# A minibinder against the phage-like element PBSX protein XkdF

Target, XkdF from an uncultured Caudovirales phage: MKIVEVTLDKKDIADIVHCAIEGGINYWGECRGYKWSEWYEPDPEKSYKTEHGEYNAEKLKELPDNYVYVQIKEDEDSVEPTRSPNTWVQIRKADIERGFALAFAKHPHLYQARDGEVDMDATGGEIIMQYAIFGELIYG

Starting binder, 63 residues: MPEAEIEVISEGNPSPEIREAARRIIKRVARTSPRVLVIYGPDKIVIRAGSRIYIVKDENALQ

Computed backbone of the complex, before any changes:
Amino acid sequence: MKIVEVTLDKKDIADIVHCAIEGGINYWGECRGYKWSEWYEPDPEKSYKTEHGEYNAEKLKELPDNYVYVQIKEDEDSVEPTRSPNTWVQIRKADIERGFALAFAKHPHLYQARDGEVDMDATGGEIIMQYAIFGELIYG
Amino acid sequence: MPEAEIEVISEGNPSPEIREAARRIIKRVARTSPRVLVIYGPDKIVIRAGSRIYIVKDENALQ
């Protein structure tokens, strides 16, 4: 019997969001409100990155727990006729933490947790967002 | 004295050993977290308390 502990800090949350936005979500939805310059630029005064492109731990401490990383909406053409599409859903840290726990529990083949770290790709990130928004996997 | 909200999702029935180990973790984290999510799978239990996620699994399922 083995117990693995994973702590999702704010840089892990940011990585999950990046992973999902860069390719996975556009299969079924749209993103808005993601602050690319704040998360991508190596600018310690204006972004969450150091001049070397690493996450700036001091600035991340300032990020409130209710910060909205991105808003996601389903494409109208993607939604089954018997269901109404979501409007713009705000995605916060707690949503991603819940989505991760669900995705990891239900799709172990897409995620591996070793030494407290979890590997995922754009598909893994997008699935986390489905669980965060819908509580279940609808697309794919 | 806060009472933790425990949400349970049951997708399977893991071994008594896994359930007992998970129970100890749940009791511990419920003392300090307002919300705890517990997901029962066929060969593991996943527990989320805030940013902390615990996976209690069989070593034989390391693949």

The site combined the target's N-terminal strand, M1 to L8, with a helical surface running from K93 to R114. Binder strand 4 paired with the target strand through backbone hydrogen bonds, strands 2 and 3 faced the helical surface, and helix 1 lay against target M1 and I3.

All structures and outcomes here were computed, and none was tested experimentally. Each candidate was made from the incumbent, the best design at that point, and compared with it.

## The rim of the site

The first candidate was R48K/D58F. On binder strand 3, R48 lay against target E97 and R98, forming a salt bridge with E97, while loop residue D58 grazed target M1. The predicted effect was negative. K48 added contact with target A101 and F58 met M1, but the bridge disappeared, as did the backbone hydrogen bond between binder S51 and target L8. Those losses may have outweighed the gains.

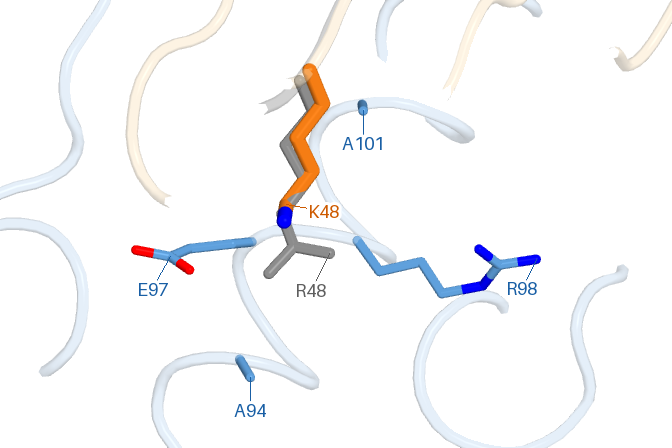
R48K beside target E97, R98 and A101, with the old side chain gray, the new one orange and target residues blue. In every panel, a dashed line is a polar contact in that particular model; a bond that most other predictions lack is treated as absent in the text.

G41Q/K57Y changed a strand 2 glycine with no lasting target contact and a strand 4 lysine whose backbone bonded to target K2. The pair had a positive predicted effect and became the incumbent. Q41 reached target A105, Y57 kept the backbone bond while resting against K2, and binder K44 gained a hydrogen bond to the A105 backbone. Added surface and one less lysine beside K2 could both have helped.

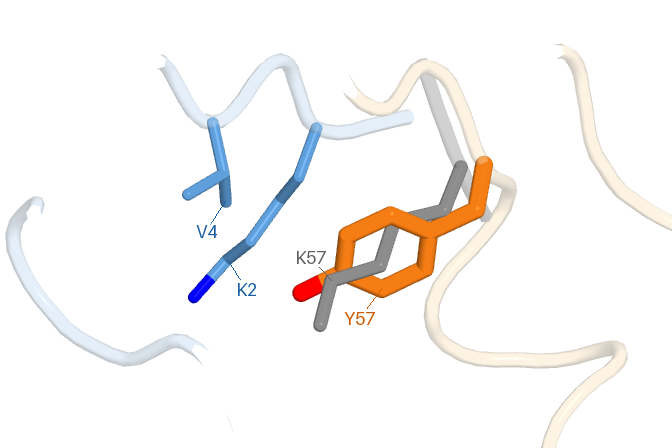
K57Y with target K2 and V4.

In E11R/S51N, two binder loop residues changed: E11, salt-bridged to target K106, and S51, backbone-bonded to target L8. The prediction was negative. N51 added contacts with L8 and target E97, but R11 had no stable partner. Replacing the acid that faced a lysine with a positive charge was the likelier cost.

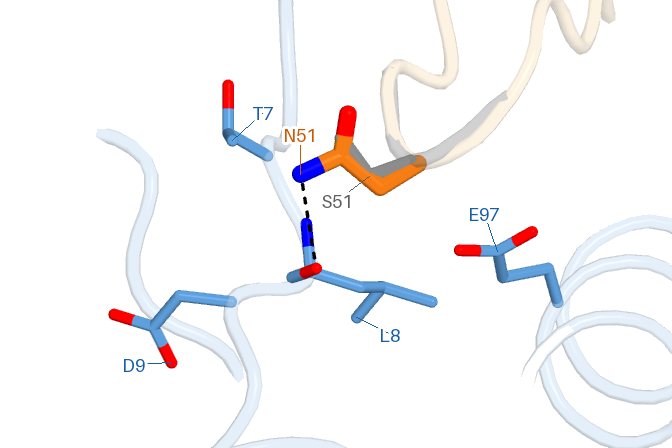
S51N near target T7, L8, D9 and E97.

E7L/D58A replaced binder E7, which formed a strand 1 salt bridge with target R98, and D58, at the fringe of target M1. Here too the predicted effect was negative. L7 made no sustained contact and A58 remained marginal, which pointed to the lost charge pair.

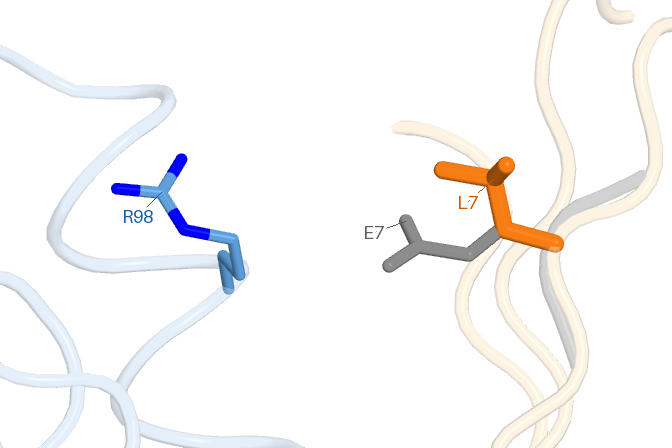
E7L and target R98.

Y54F/L62F came next. Binder Y54 lay against target E5 and hydrogen-bonded to it, whereas L62, in the C-terminal tail, had no regular partner. The predicted effect was neutral, and the incumbent stayed. F54 still covered E5 and F62 remained unengaged, so the tyrosine hydroxyl appeared dispensable.

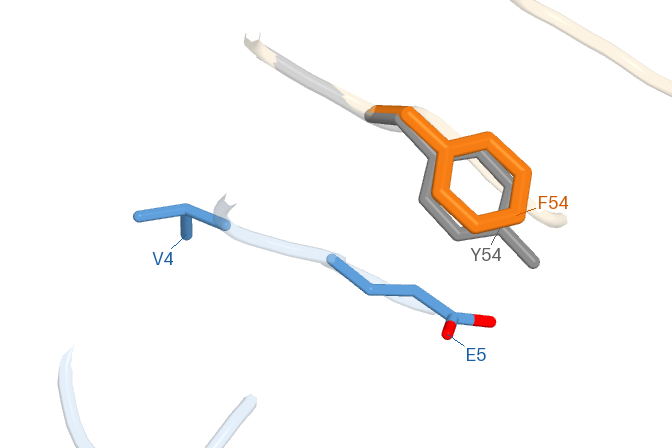
Y54F alongside target V4 and E5.

## Around the target's N-terminal strand

E17V/G50H altered a helix 1 glutamate resting on target M1 and a loop glycine that brushed target E97. A large negative effect was predicted. The contacts were essentially unchanged and did not explain it. Valine favors helices less than glutamate does, and glycine can adopt turn geometries that strain histidine, so the binder's own fold may have suffered.

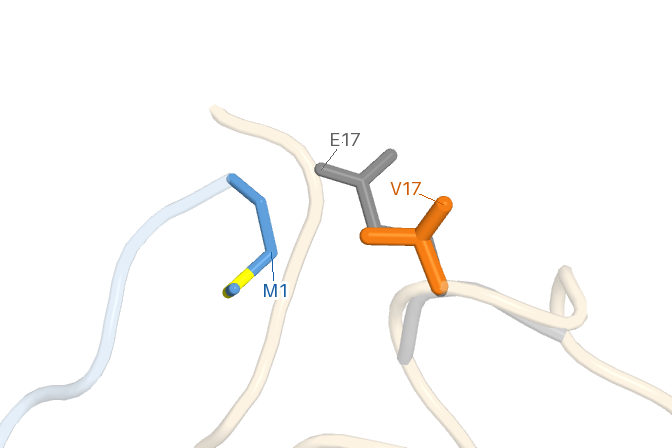
E17V next to target M1.

E11N/E17N/R52F replaced the binder's salt-bridge partners for target K106 and E5, at positions 11 and 52, along with E17 beside target M1. The predicted effect was strongly negative. N11 and N17 only skimmed their former partners, and F52 lay against target E5 and T7. New hydrogen bonds from binder Q41 and E59 apparently could not offset losing both charge pairs and loosening the contact at position 17.

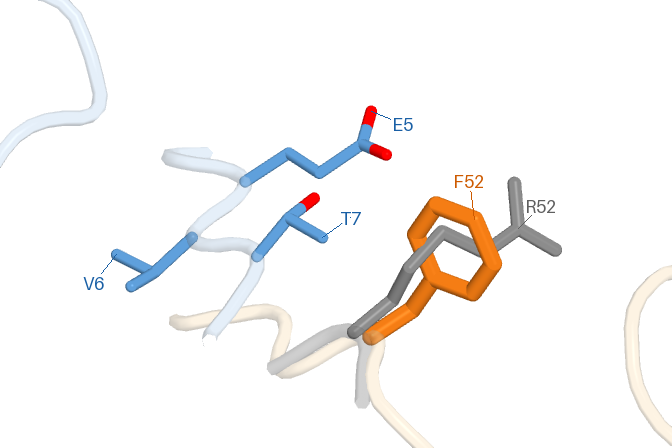
R52F opposite target E5, V6 and T7.

## The hydrophobic center

V46I/I53Q/I55E changed buried binder positions. V46 touched target A101 and A105, I53 touched L8 and F100, and I55 touched V4 and F104, with both isoleucines also joining the backbone pairing. The predicted effect was large and negative, and no reliable placement of the binder emerged. Putting an amide and an acid into this nonpolar patch was the probable cause, although V46I was not tested separately.

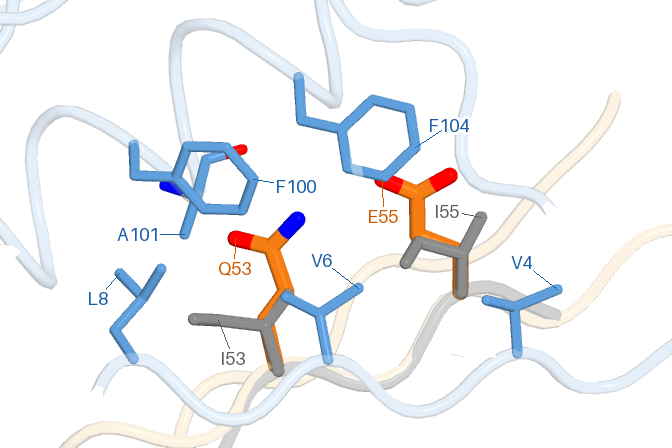
I53Q and I55E, with the candidate overlaid on the incumbent's pose, among target V4, V6, L8, F100, A101 and F104.

K44F/L62F paired a strand 3 mutation with one in the tail. Binder K44 touched target A105 and P108 and hydrogen-bonded to the A105 backbone, while L62 was free. With a positive predicted effect, this candidate took over as incumbent. F44 covered target F104, A105 and P108, and F62 settled against F104, P108 and R114. Because F62 had found no partner in Y54F/L62F, F44 may have helped seat it in a shared aromatic cluster.

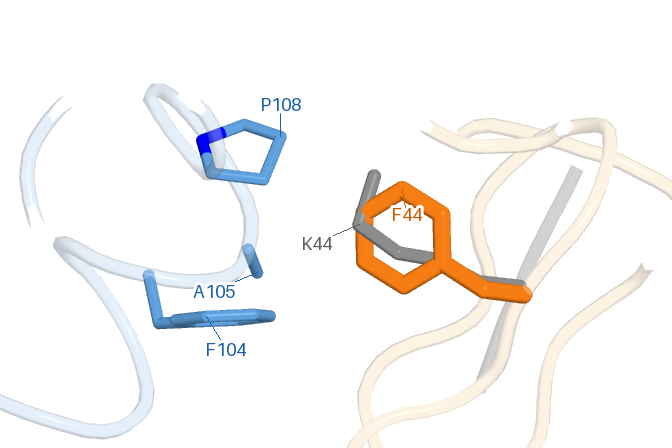
K44F against target F104, A105 and P108.

V46M/I53Y/Y57L enlarged binder V46, on target A101 and A105, and I53, on L8 and F100, while shrinking Y57, on K2 and V4. The prediction showed no appreciable change, so the mutations were not kept. Y53 retained its neighbors, added V6, E97 and A101, and hydrogen-bonded to the E97 backbone. However, M46 traded A105 for F104 and L57 lost V4, so gains and losses may have cancelled.

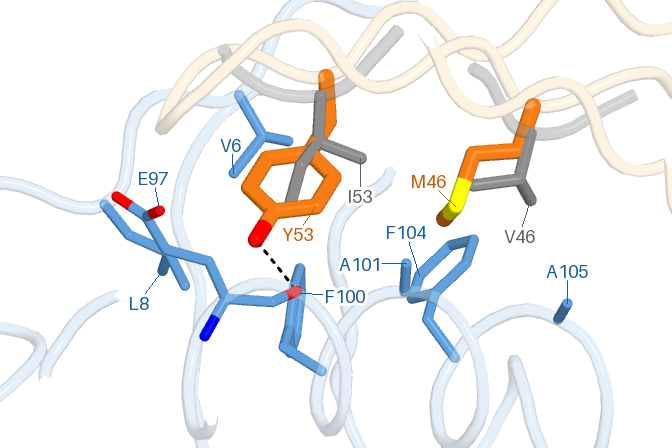
I53Y and V46M among target V6, L8, E97, F100, A101, F104 and A105.

I39L/F62M exchanged binder I39, on strand 2 against target A101, L102 and A105, and F62, against F104, P108 and R114. The predicted effect was sharply negative. L39 kept the same neighbors, but M62 no longer held on to the target. Losing the tail's ring was the most visible explanation, though leucine may also have suited the strand less well.

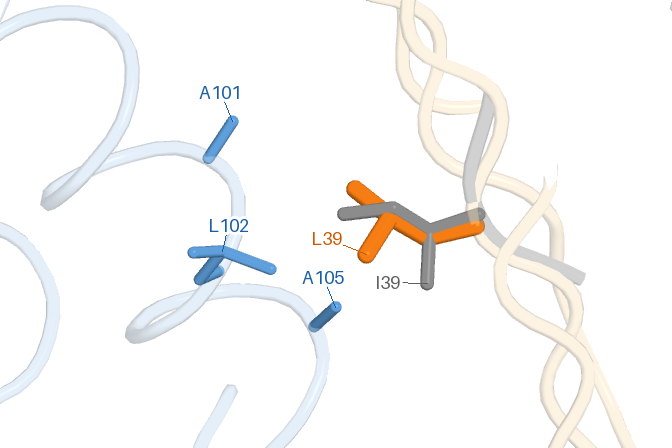
I39L facing target A101, L102 and A105.

L37A/R48K shortened the binder's strand 2 leucine on target L102 and again replaced the arginine bridging to target E97. This carried a large negative predicted effect. A37 fell short of the target, and K48 touched E97, R98 and A101 without a salt bridge. The bridge from binder E7 to R98 and the S51 backbone bond to target L8 also vanished, suggesting that this whole side had loosened.

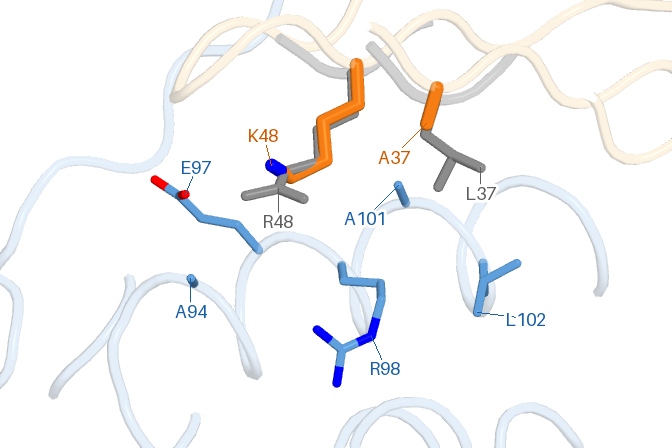
R48K and L37A near target E97, R98, A101 and L102.

In I18W/I53L, the original binder residues touched target M1 from helix 1, and L8 and F100 from strand 4. The outcome was a strongly negative prediction. W18 still met M1, whereas L53 kept F100 but exchanged L8 for A101, with which binder I39 and V46 lost contact. Either the reshaped center or a bulky tryptophan on the helix could have disturbed the fit.

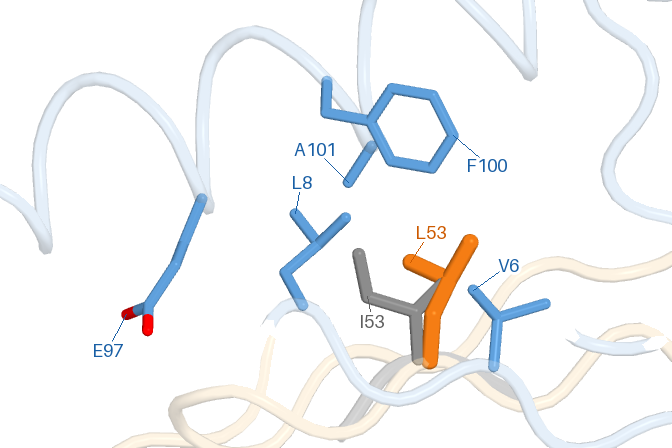
I53L with target V6, L8, E97, F100 and A101.

## Strands 3 and 4 near E97 and E5

R48Q/I53W replaced the binder arginine on target E97 and R98 and the isoleucine on L8 and F100. Its predicted effect was negative. Q48 touched only A101, and W53 lay against target V6, F100 and F104 but not L8. Binder F44 lost F104 and V46 lost A101, so the large ring may have crowded its neighbors.

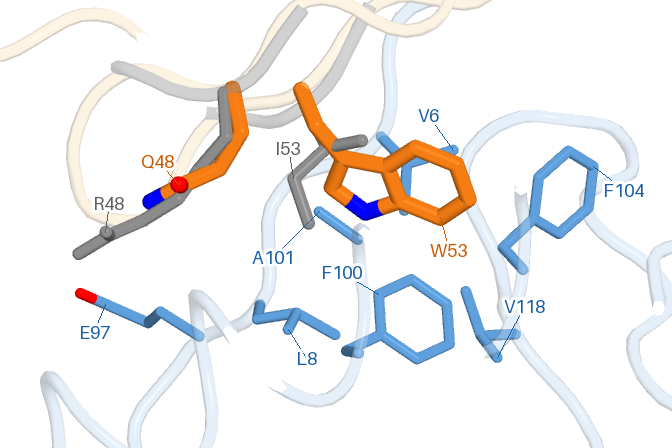
I53W and R48Q near target V6, L8, E97, F100, A101 and F104.

R48Q/R52K/Y54F combined the same change at the E97 salt bridge with mutations of binder R52, by now only loosely near target E5, V6 and T7, and Y54, on E5. The predicted effect was positive, making this the new incumbent. K52 formed a salt bridge with E5 and a hydrogen bond with T7, Q48 lay against E97 and A101, and F54 stayed on E5. Binder S51 gained a backbone hydrogen bond to E97, and I55 reached target A113. K52 was a plausible contributor, though not isolated, and the bridge at position 48 was evidently not essential.

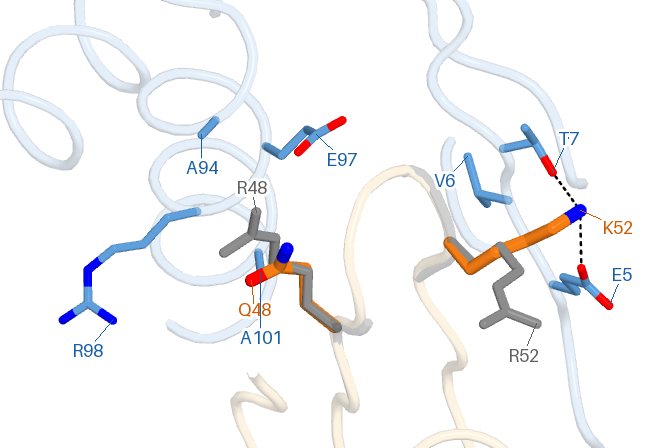
R48Q and R52K with target E5, V6, T7, E97, R98 and A101.

## Strand 2 and the flanks of the sheet

L37W/F54M changed the binder's contacts with target L102 and E5, respectively. The prediction was negative by a wide margin. W37 touched R98 as well as L102, and M54 remained on E5, but binder Q41, Q48 and I55 each lost an interaction. Tryptophan may have wedged the surfaces apart, or methionine may have supported the strand less well than a ring.

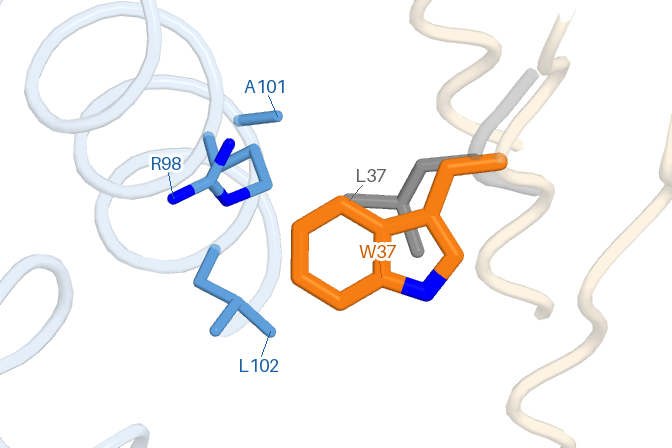
L37W beside target R98, A101 and L102.

I55Y/E59F put rings in place of binder I55, against target F104 and A113, and loop residue E59, just within reach of target M1 and K2. A negative predicted effect followed. Y55 kept F104 and swapped A113 for V4, while F59 met K2. Nearby, binder V46, V56 and Y57 lost contacts, consistent with too much bulk at this end of the strand.

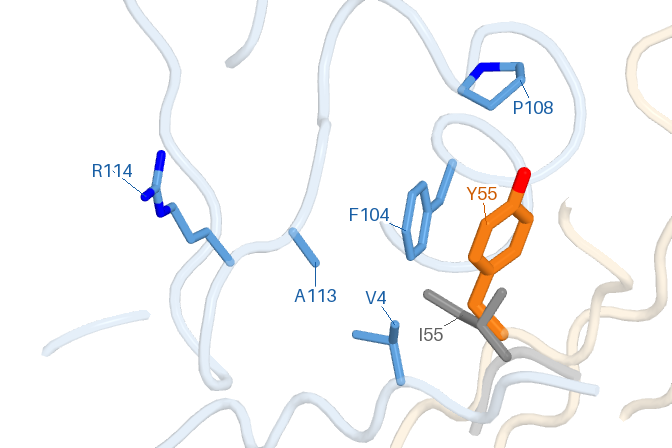
I55Y among target V4, F104, P108, A113 and R114.

L37F/I39Y made two strand 2 residues aromatic: binder L37, on target L102, and I39, on A101, L102 and A105. The predicted effect came out negative. F37 shifted from L102 to target R98, and Y39 lost A101. The rings probably fitted this helix face less closely than the aliphatic side chains had.

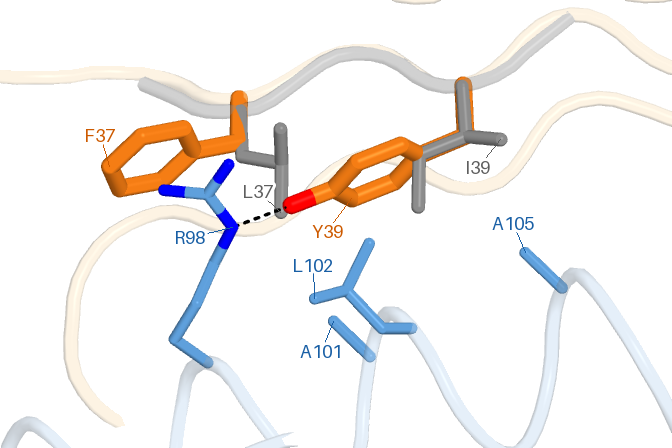
I39Y and L37F opposite target R98, A101, L102 and A105.

I25M/Q48E changed binder I25, on helix 1 against target I3, and Q48, against target E97 and A101. For this pair the prediction was negative. M25 made only glancing contact with I3, and E48 kept its neighbors but placed a negative charge close to E97. Repulsion and weaker packing were both plausible costs.

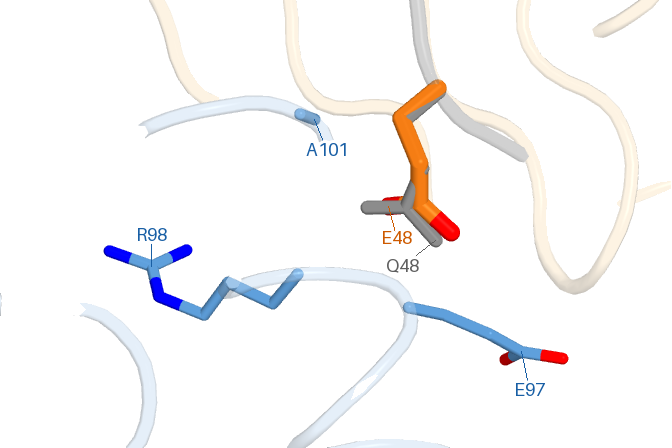
Q48E near target E97, R98 and A101.

## What the target wants

The best design carried G41Q/K44F/R48Q/R52K/Y54F/K57Y/L62F. Its modelled interface was confident, and its predicted advantage over the start was large.

Final binder: MPEAEIEVISEGNPSPEIREAARRIIKRVARTSPRVLVIYQPDFIVIQAGSKIFIVYDENAFQ

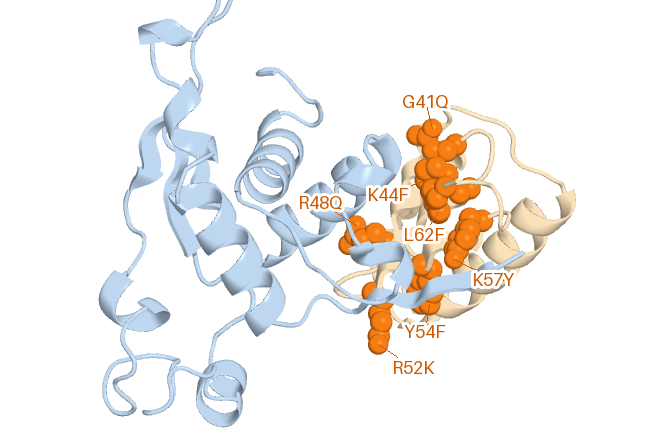
The whole final complex, with the target pale blue, the binder pale orange and side chains that differ from the start shown as orange spheres.

The predictions favored a binder that extended the target's N-terminal strand, with backbone bonds from binder positions 51, 53, 55 and 57 to target L8, V6, V4 and K2. Beside that pairing, they favored compact nonpolar residues: binder I53 and I55 against target L8, F100 and F104, and L37, I39 and V46 against the A101, L102 and A105 face. Tyrosine at 53 was tolerated in one combination.

Aromatic rings were favored toward the edges, with binder F44 and F62 around target P108, Y57 over K2 and V4, and phenylalanine or tyrosine at 54. Binder E17, I18 and I25 were best left in place over target M1 and I3. On the polar rim, the predictions favored binder acids at 7 and 11 for target R98 and K106, lysine at 52 for E5 and T7, and glutamine at 41 and 48, although arginine also served at 48.

Changes to avoid, on these predictions, included polar residues at both 53 and 55, loss of the rim acids or the ring at 62, alanine or aromatics at 37, and lysine or glutamate at 48. Every candidate carried several mutations, so these preferences were inferred from combinations.